# Editing a minibinder against lymphocyte antigen 75

The target is a C-type lectin domain of human lymphocyte antigen 75.

Target sequence: FQNCCYNFIITKNRHMATTQDEVHTKCQKLNPKSHILSIRDEKENNFVLEQLLYFNYMASWVMLGITYRNKSLMWFDKTPLSYTHWRAGRPTIKNEKFLAGLSTDGFWDIQTFKVIEEAVYFHQ

Starting minibinder: SKAEFEKAYFDFFDAVEADGIDAGLVTITIRVDANGSPMSMDVDTSKFNPSPEILAALERFLRAFEGLN

In silico complex, binder last:
Amino acid sequence: FQNCCYNFIITKNRHMATTQDEVHTKCQKLNPKSHILSIRDEKENNFVLEQLLYFNYMASWVMLGITYRNKSLMWFDKTPLSYTHWRAGRPTIKNEKFLAGLSTDGFWDIQTFKVIEEAVYFHQ
Amino acid sequence: SKAEFEKAYFDFFDAVEADGIDAGLVTITIRVDANGSPMSMDVDTSKFNPSPEILAALERFLRAFEGLN
């Protein structure tokens, strides 16, 4: 059975993290045993989506710990993305500066390095 | 109830913004167990000095969270 707990960190911060390392560092500052979210199968994807929808007035996006290295996508712990749930046409990654996340429709999407001051983002 | 929690959430941030405080100075951490049950909520206001009105709204927000369980 899954025995771990999930932490949904909600900020109204209008500044996006500029790299995946910055996001991971923020998670570890909040709890040293935590890490940015990885999703390994459809059951976990659905679970995270349900939590996002339950709190949908507080946030519309859950960050994922996906990095881009050597033209390959991997989780922050450097394991491969065996399960994915990308929105149609994604991923469209040109460089290592991006933020990947799960949206309220359950699909994964990417934000570019350009900062959108009005966006609200989660750290987990 | 969830409706009461939602109202308390908006009331809290309304109070924060009424004082001219950047809502981005607030961090909310909700811990959820593996069954999806909310276990705890922490509201970090350490980056500013909340007014009595903000503290009252915060108390109602925290109490409304307890009403979810």
């Amino acid at each position: 059975f899954q025995n771990c707990c999930y932490n949904f960190i909600i900020t109204k911060n209008r500044h996006m993290a500029t790299t995946q390392d910055e996001v991971h560092t923020k998670c570890q500052k909040l709890n040293p045993k935590s890490h940015i979210l990885s999703i390994r199968d459809e059951k976990e994807n659905n679970f995270v989506l349900e939590q996002l929808l339950y709190f949908n007035y507080m946030a519309s996006w859950v960050m994922l710990g996906i990095t881009y290295r050597n033209k390959s996508l991997m989780w922050f712990d450097k394991t491969p993305l065996s399960y994915t749930h990308w929105r149609a046409g994604r991923p469209t990654i040109k460089n290592e500066k991006f933020l990947a996340g799960l949206s309220t429709d359950g699909f994964w999407d990417i934000q570019t390095f350009k900062v959108i001051e009005e966006a609200v983002y989660f750290h987990q | 109830s969830k409706a009461e929690f939602e109202k308390a959430y908006f009331d809290f941030f309304d109070a924060v913004e009424a004082d001219g405080i950047d809502a981005g100075l607030v961090t909310i951490t909700i811990r959820v167990d593996a069954n999806g049950s909310p276990m705890s909520m922490d509201v970090d206001t350490s980056k500013f000095n909340p007014s009595p009105e903000i503290l009252a709204a915060l108390e109602r927000f925290l109490r409304a969270f307890e009403g979810l369980n």

All structures here are predicted, and every statement about binding is inferred from them rather than measured.

1. F5M+I28S leaves predicted affinity about the same, so the starting sequence remains the working design. In the binder's first helix, Phe5 touches target Phe55, Tyr57 and Met58, whereas methionine keeps only Tyr57. On the binder's first strand, Ser28 loses target Met58 but retains the backbone hydrogen bond to Ile10, which may explain the tolerance.

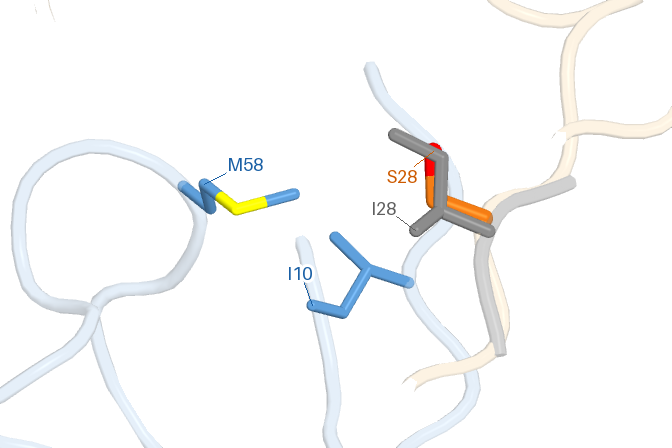
I28S beside target Ile10 and Met58, with the old side chain gray, the new one orange and target residues blue. Here and below, any dashes link polar atoms that lie close in one sampled model; only those that persist from model to model count as bonds in the text.

2. D33W+L68F is predicted to be tolerated, without gain, and is not kept. Both aromatics turn glancing contacts into closer ones: strand residue Trp33 meets target Cys5, and second-helix Phe68 meets target Tyr54 and Phe55. Added contact need not improve a prediction.

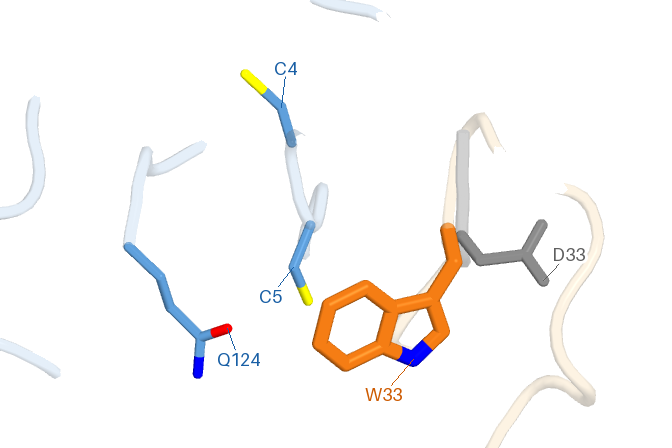
D33W with target Cys4, Cys5 and Gln124.

3. V26A+I28H+D33L is disfavored by the calculation. Binder Ala26 loses the loop's light touch on target Ile10 through Lys12, while Leu33 remains peripheral. Binder His28 keeps its backbone bond but sets a polar ring against hydrophobic target Ile10 and Met58, a possible cost that this variant cannot isolate.

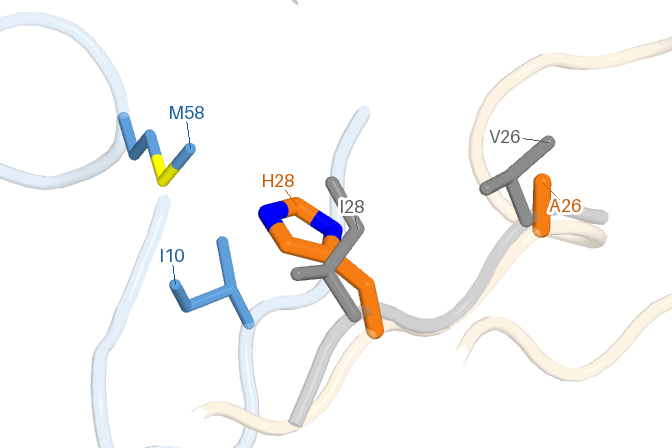
I28H and V26A with target Ile10 and Met58.

4. F13Y+I30L+N49E is neutral in the calculation and is set aside. Binder Tyr13 lies against target Lys12, as phenylalanine does. Leu30 keeps the strand's backbone bond to target Phe8 and its contact with Phe55, but loses Met58. Binder loop position 49 has no lasting target contact with either side chain.

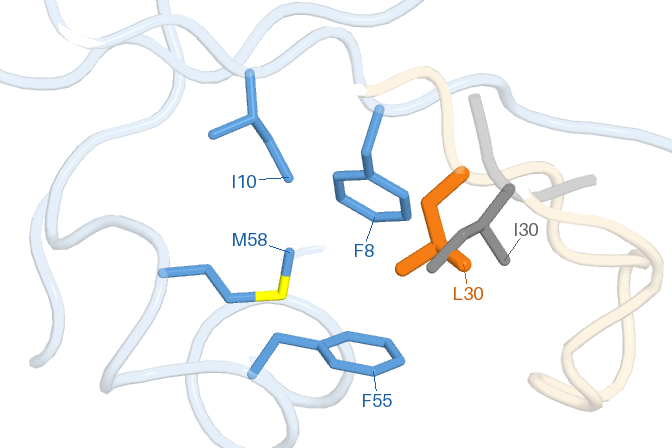
I30L among target Phe8, Ile10, Phe55 and Met58.

5. With F10S+G24W, predicted affinity is essentially unchanged, and the working design stands. Binder Ser10 only grazes target Tyr57, where phenylalanine rests against it, suggesting that this aromatic contact is dispensable here. Despite its bulk, loop residue Trp24 engages target Lys12 as little as glycine does.

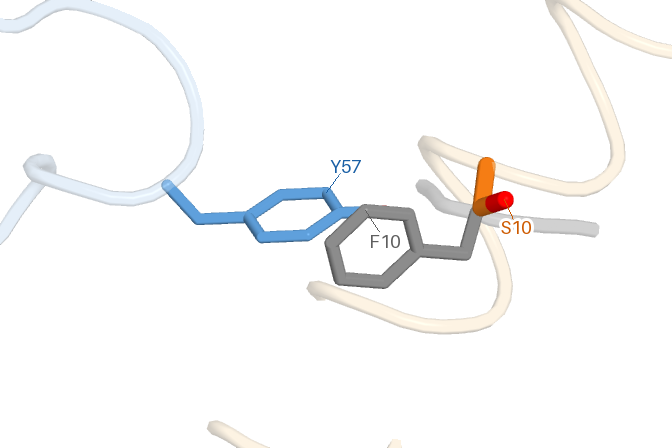
F10S beside target Tyr57.

6. I28Y+V32W is predicted to destabilize the complex. Both strand positions keep their backbone bonds, and Tyr28 adds side-chain contact with target Ile10. Binder Trp32 exchanges valine's contact with target Phe8 for Gln51, Tyr54, Phe55 and Tyr121. The large rings may disturb the neighboring fit, since binder Phe5 loses target Tyr57.

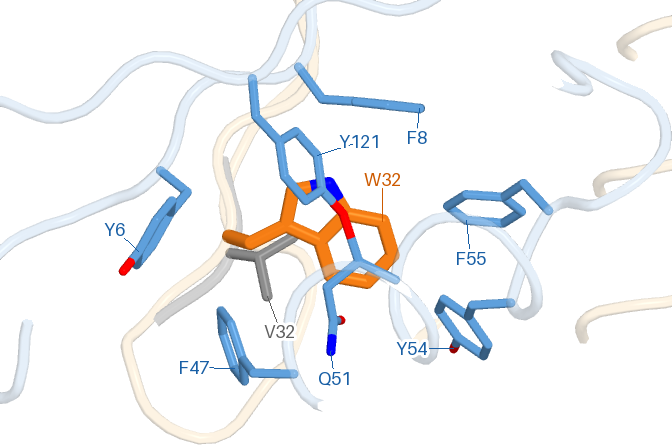
V32W with target Phe8, Gln51, Tyr54, Phe55 and Tyr121.

7. G24D+R31T has no clear predicted effect and is not retained. Loop residue Asp24 gains hydrogen bonds to the backbone of target Asn13 and Arg14. On the strand, Thr31 preserves arginine's contact with target Cys5 and bonds to Asn7. These polar bonds may merely repay the cost of displacing water.

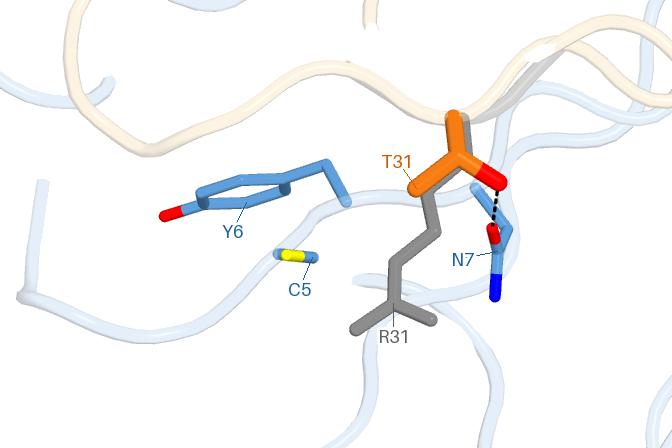
R31T with target Cys5, Tyr6 and Asn7.

8. For E6V+T27G+R31V, predicted affinity is lower. Binder Val6 still meets target Tyr57, but Gly27 loses target Thr11 and Val31 only brushes target Cys5. Neutral variants also lose the Thr11 contact, so glycine's flexibility within the strand or the looser fit at position 31 is a likelier cause.

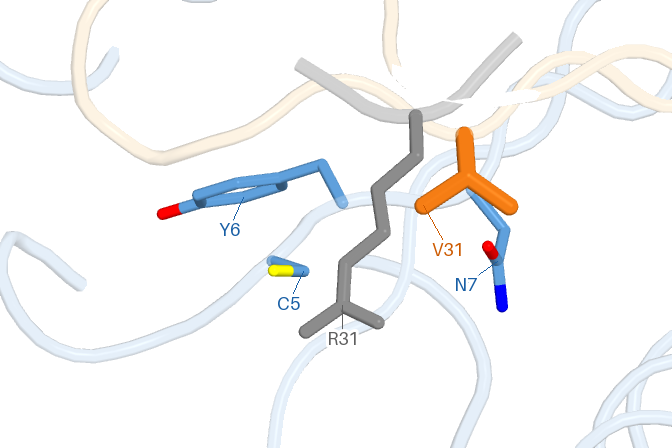
R31V with target Cys5, Tyr6 and Asn7.

9. I28Y+G36L is predicted to be tolerated but does not replace the working design. Binder Tyr28 again lies against target Ile10 and Met58, while loop residue Leu36 loses glycine's faint contact with target Phe47 and Gln51. This suggests that Trp32, alone or with Tyr28, is the liability in variant 6.

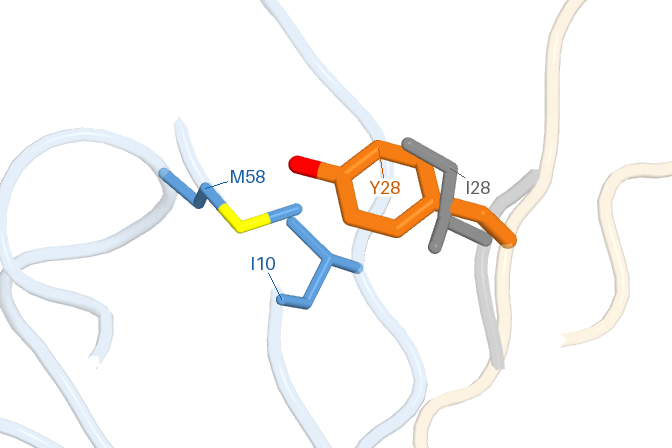
I28Y beside target Ile10 and Met58.

10. The predicted effect of Y9Q+D33W is negative. In the first helix, Gln9 still touches target Tyr57 and Met58 but lacks tyrosine's ring and its hydrogen bond to target Lys12. Binder Trp33 now meets target Gln2. Because D33W is tolerated in variant 2, suspicion falls on losing Tyr9.

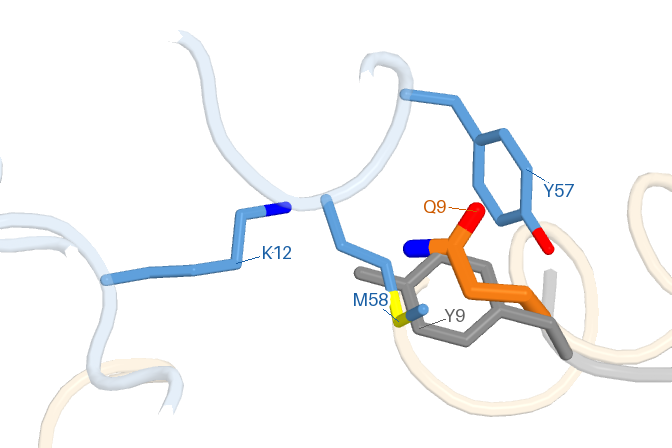
Y9Q with target Lys12, Tyr57 and Met58.

11. I30L+P38K makes little difference to predicted affinity and is dropped. Binder Leu30 keeps target Phe55 and Met58 and adds Ile10. Together with variant 4, this suggests that either aliphatic isomer suits the hydrophobic patch. Loop residue Lys38 gives up only proline's marginal contact with target Phe55.

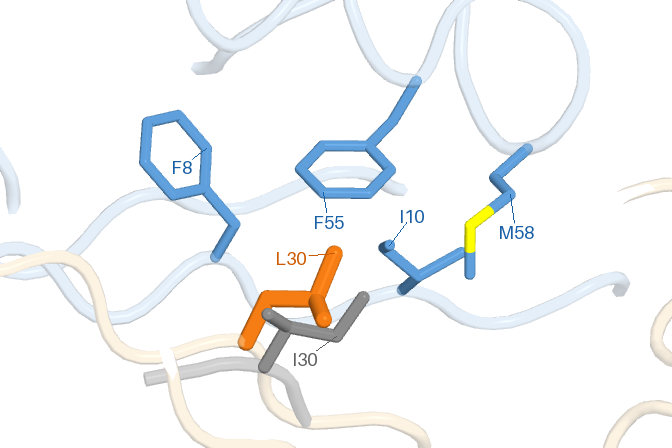
I30L with target Phe8, Ile10, Phe55 and Met58.

12. D33P+A34G is favored by the calculation and enters the working design. At the strand's end, Pro33 settles against target Cys5, which aspartate only skims. Binder Gly34 trades alanine's contact with target Gln2 for a backbone hydrogen bond to Cys4, and binder Met39 gains target Phe55. A rigid proline beside a flexible glycine may help extend the strand pairing, although the Cys4 bond also appears in unimproved variants.

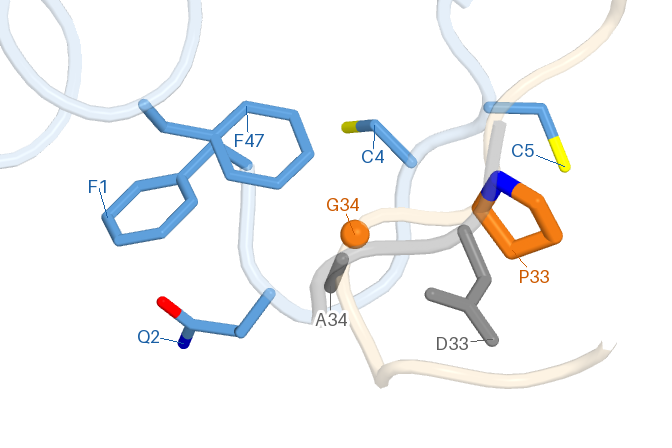
D33P and A34G with target Gln2, Cys4, Cys5 and Phe47.

13. E6M+N35S is predicted to be damaging. Binder Met6 contacts target Tyr57 as glutamate does, and loop residue Ser35 gains a backbone bond to target Gln2. However, binder Phe5 and Tyr9 both lose Tyr57, so poorer helix packing may outweigh the new bond.

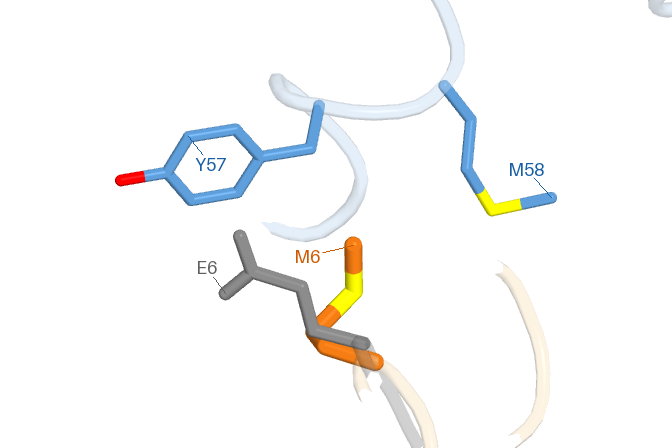
E6M beside target Tyr57 and Met58.

14. E6K+V32I gives higher predicted affinity, and both edits are carried forward. Binder Lys6 still meets target Tyr57, while Ile32 keeps valine's backbone bond to target Tyr6 and its contacts with Phe8 and Gln51. These unchanged partners do not explain the gain, though isoleucine may fill the space better and lysine can interact favorably with aromatic rings.

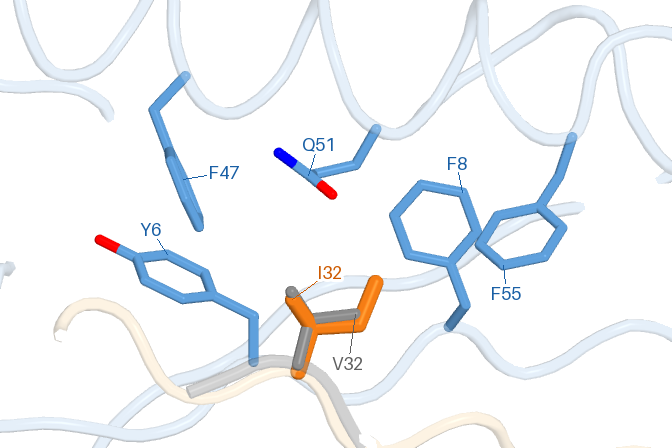
V32I among target Tyr6, Phe8, Phe47, Gln51 and Phe55.

15. N35K+G67E is disfavored by the calculation. In the working design, Asn35 has a backbone bond to target Gln2, which lysine loses, and binder Arg31 and Pro33 also leave target Cys5. Second-helix position 67 makes no persistent contact before or after, so loosening at the strand's end is a plausible cause.

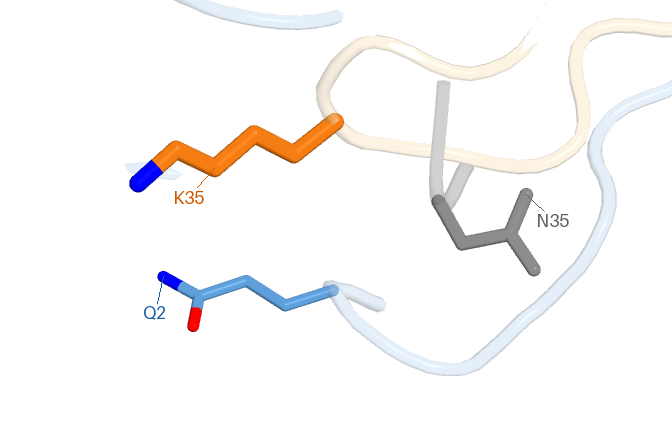
N35K beside target Gln2.

16. For F10V+I28Y, predicted affinity is far lower. Binder Val10 loses target Tyr57, while Tyr28 keeps isoleucine's partners, target Ile10 and Met58. Hydrogen bonds from binder Tyr9 to target Lys12 and from binder Asn35 to target Gln2 also disappear. Since variants 5 and 9 tolerate Ser10 and Tyr28, the cause may be valine's poor fit to a helix, the combination, or the changed working design.

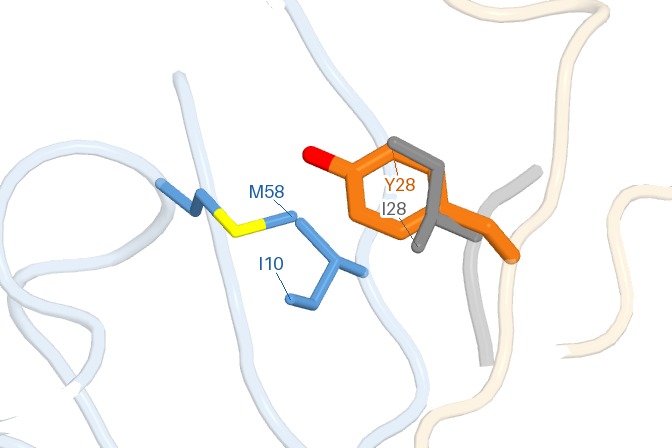
I28Y with target Ile10 and Met58.

17. K2N+V16L+A56E is predicted to stabilize the complex and is adopted. At the start of the first helix, Lys2 simply leans on target Tyr54. The shorter Asn2 keeps that contact and hydrogen-bonds to both the Tyr54 backbone and target Tyr57. Binder Leu16 and Glu56, like their predecessors, lack lasting target contacts but could act through the helices, so Asn2 cannot take sole credit.

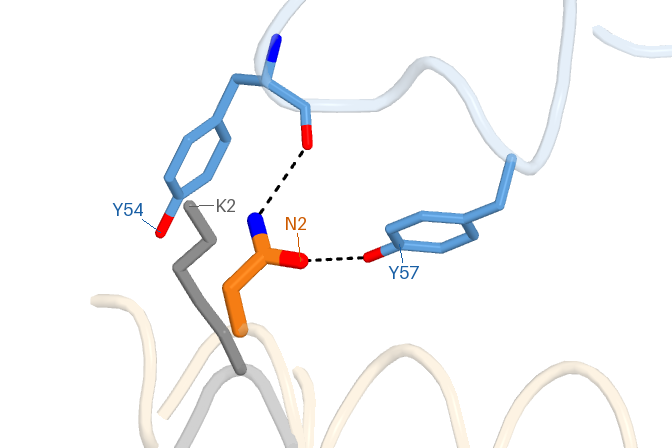
K2N beside target Tyr54 and Tyr57.

The best design is variant 17, which carries K2N+E6K+V16L+V32I+D33P+A34G+A56E and has far higher predicted affinity than the start.

Final sequence: SNAEFKKAYFDFFDALEADGIDAGLVTITIRIPGNGSPMSMDVDTSKFNPSPEILEALERFLRAFEGLN

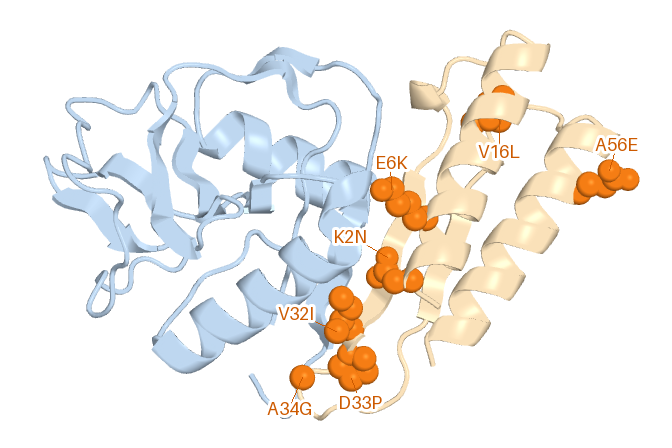
The final complex, with the target pale blue, the binder pale orange and side chains that differ from the start as orange spheres.

Against this target, the predictions favor a binder strand whose positions 28, 30 and 32, followed by loop position 34, pair through the backbone with target Ile10, Phe8, Tyr6 and Cys4. Medium aliphatic side chains suit the adjoining surface: isoleucine at 28 against target Met58, isoleucine or leucine at 30 against Phe55, and isoleucine at 32 against Phe47 and Gln51. Binder Pro33 and Gly34 are favored as a pair.

On the binder's first helix, the predictions favor covering target Tyr54, Tyr57 and Met58 with a hydrogen-bonding asparagine at 2, lysine at 6 and aromatics at 5, 9 and 10, with Tyr9 also bonding to target Lys12. Phe5 and Phe10 appear replaceable in the starting design. The changes to avoid, each disfavored only alongside other edits, include tryptophan at 32, histidine at 28, glycine at 27, glutamine at 9, lysine at 35, and especially valine at 10 combined with tyrosine at 28.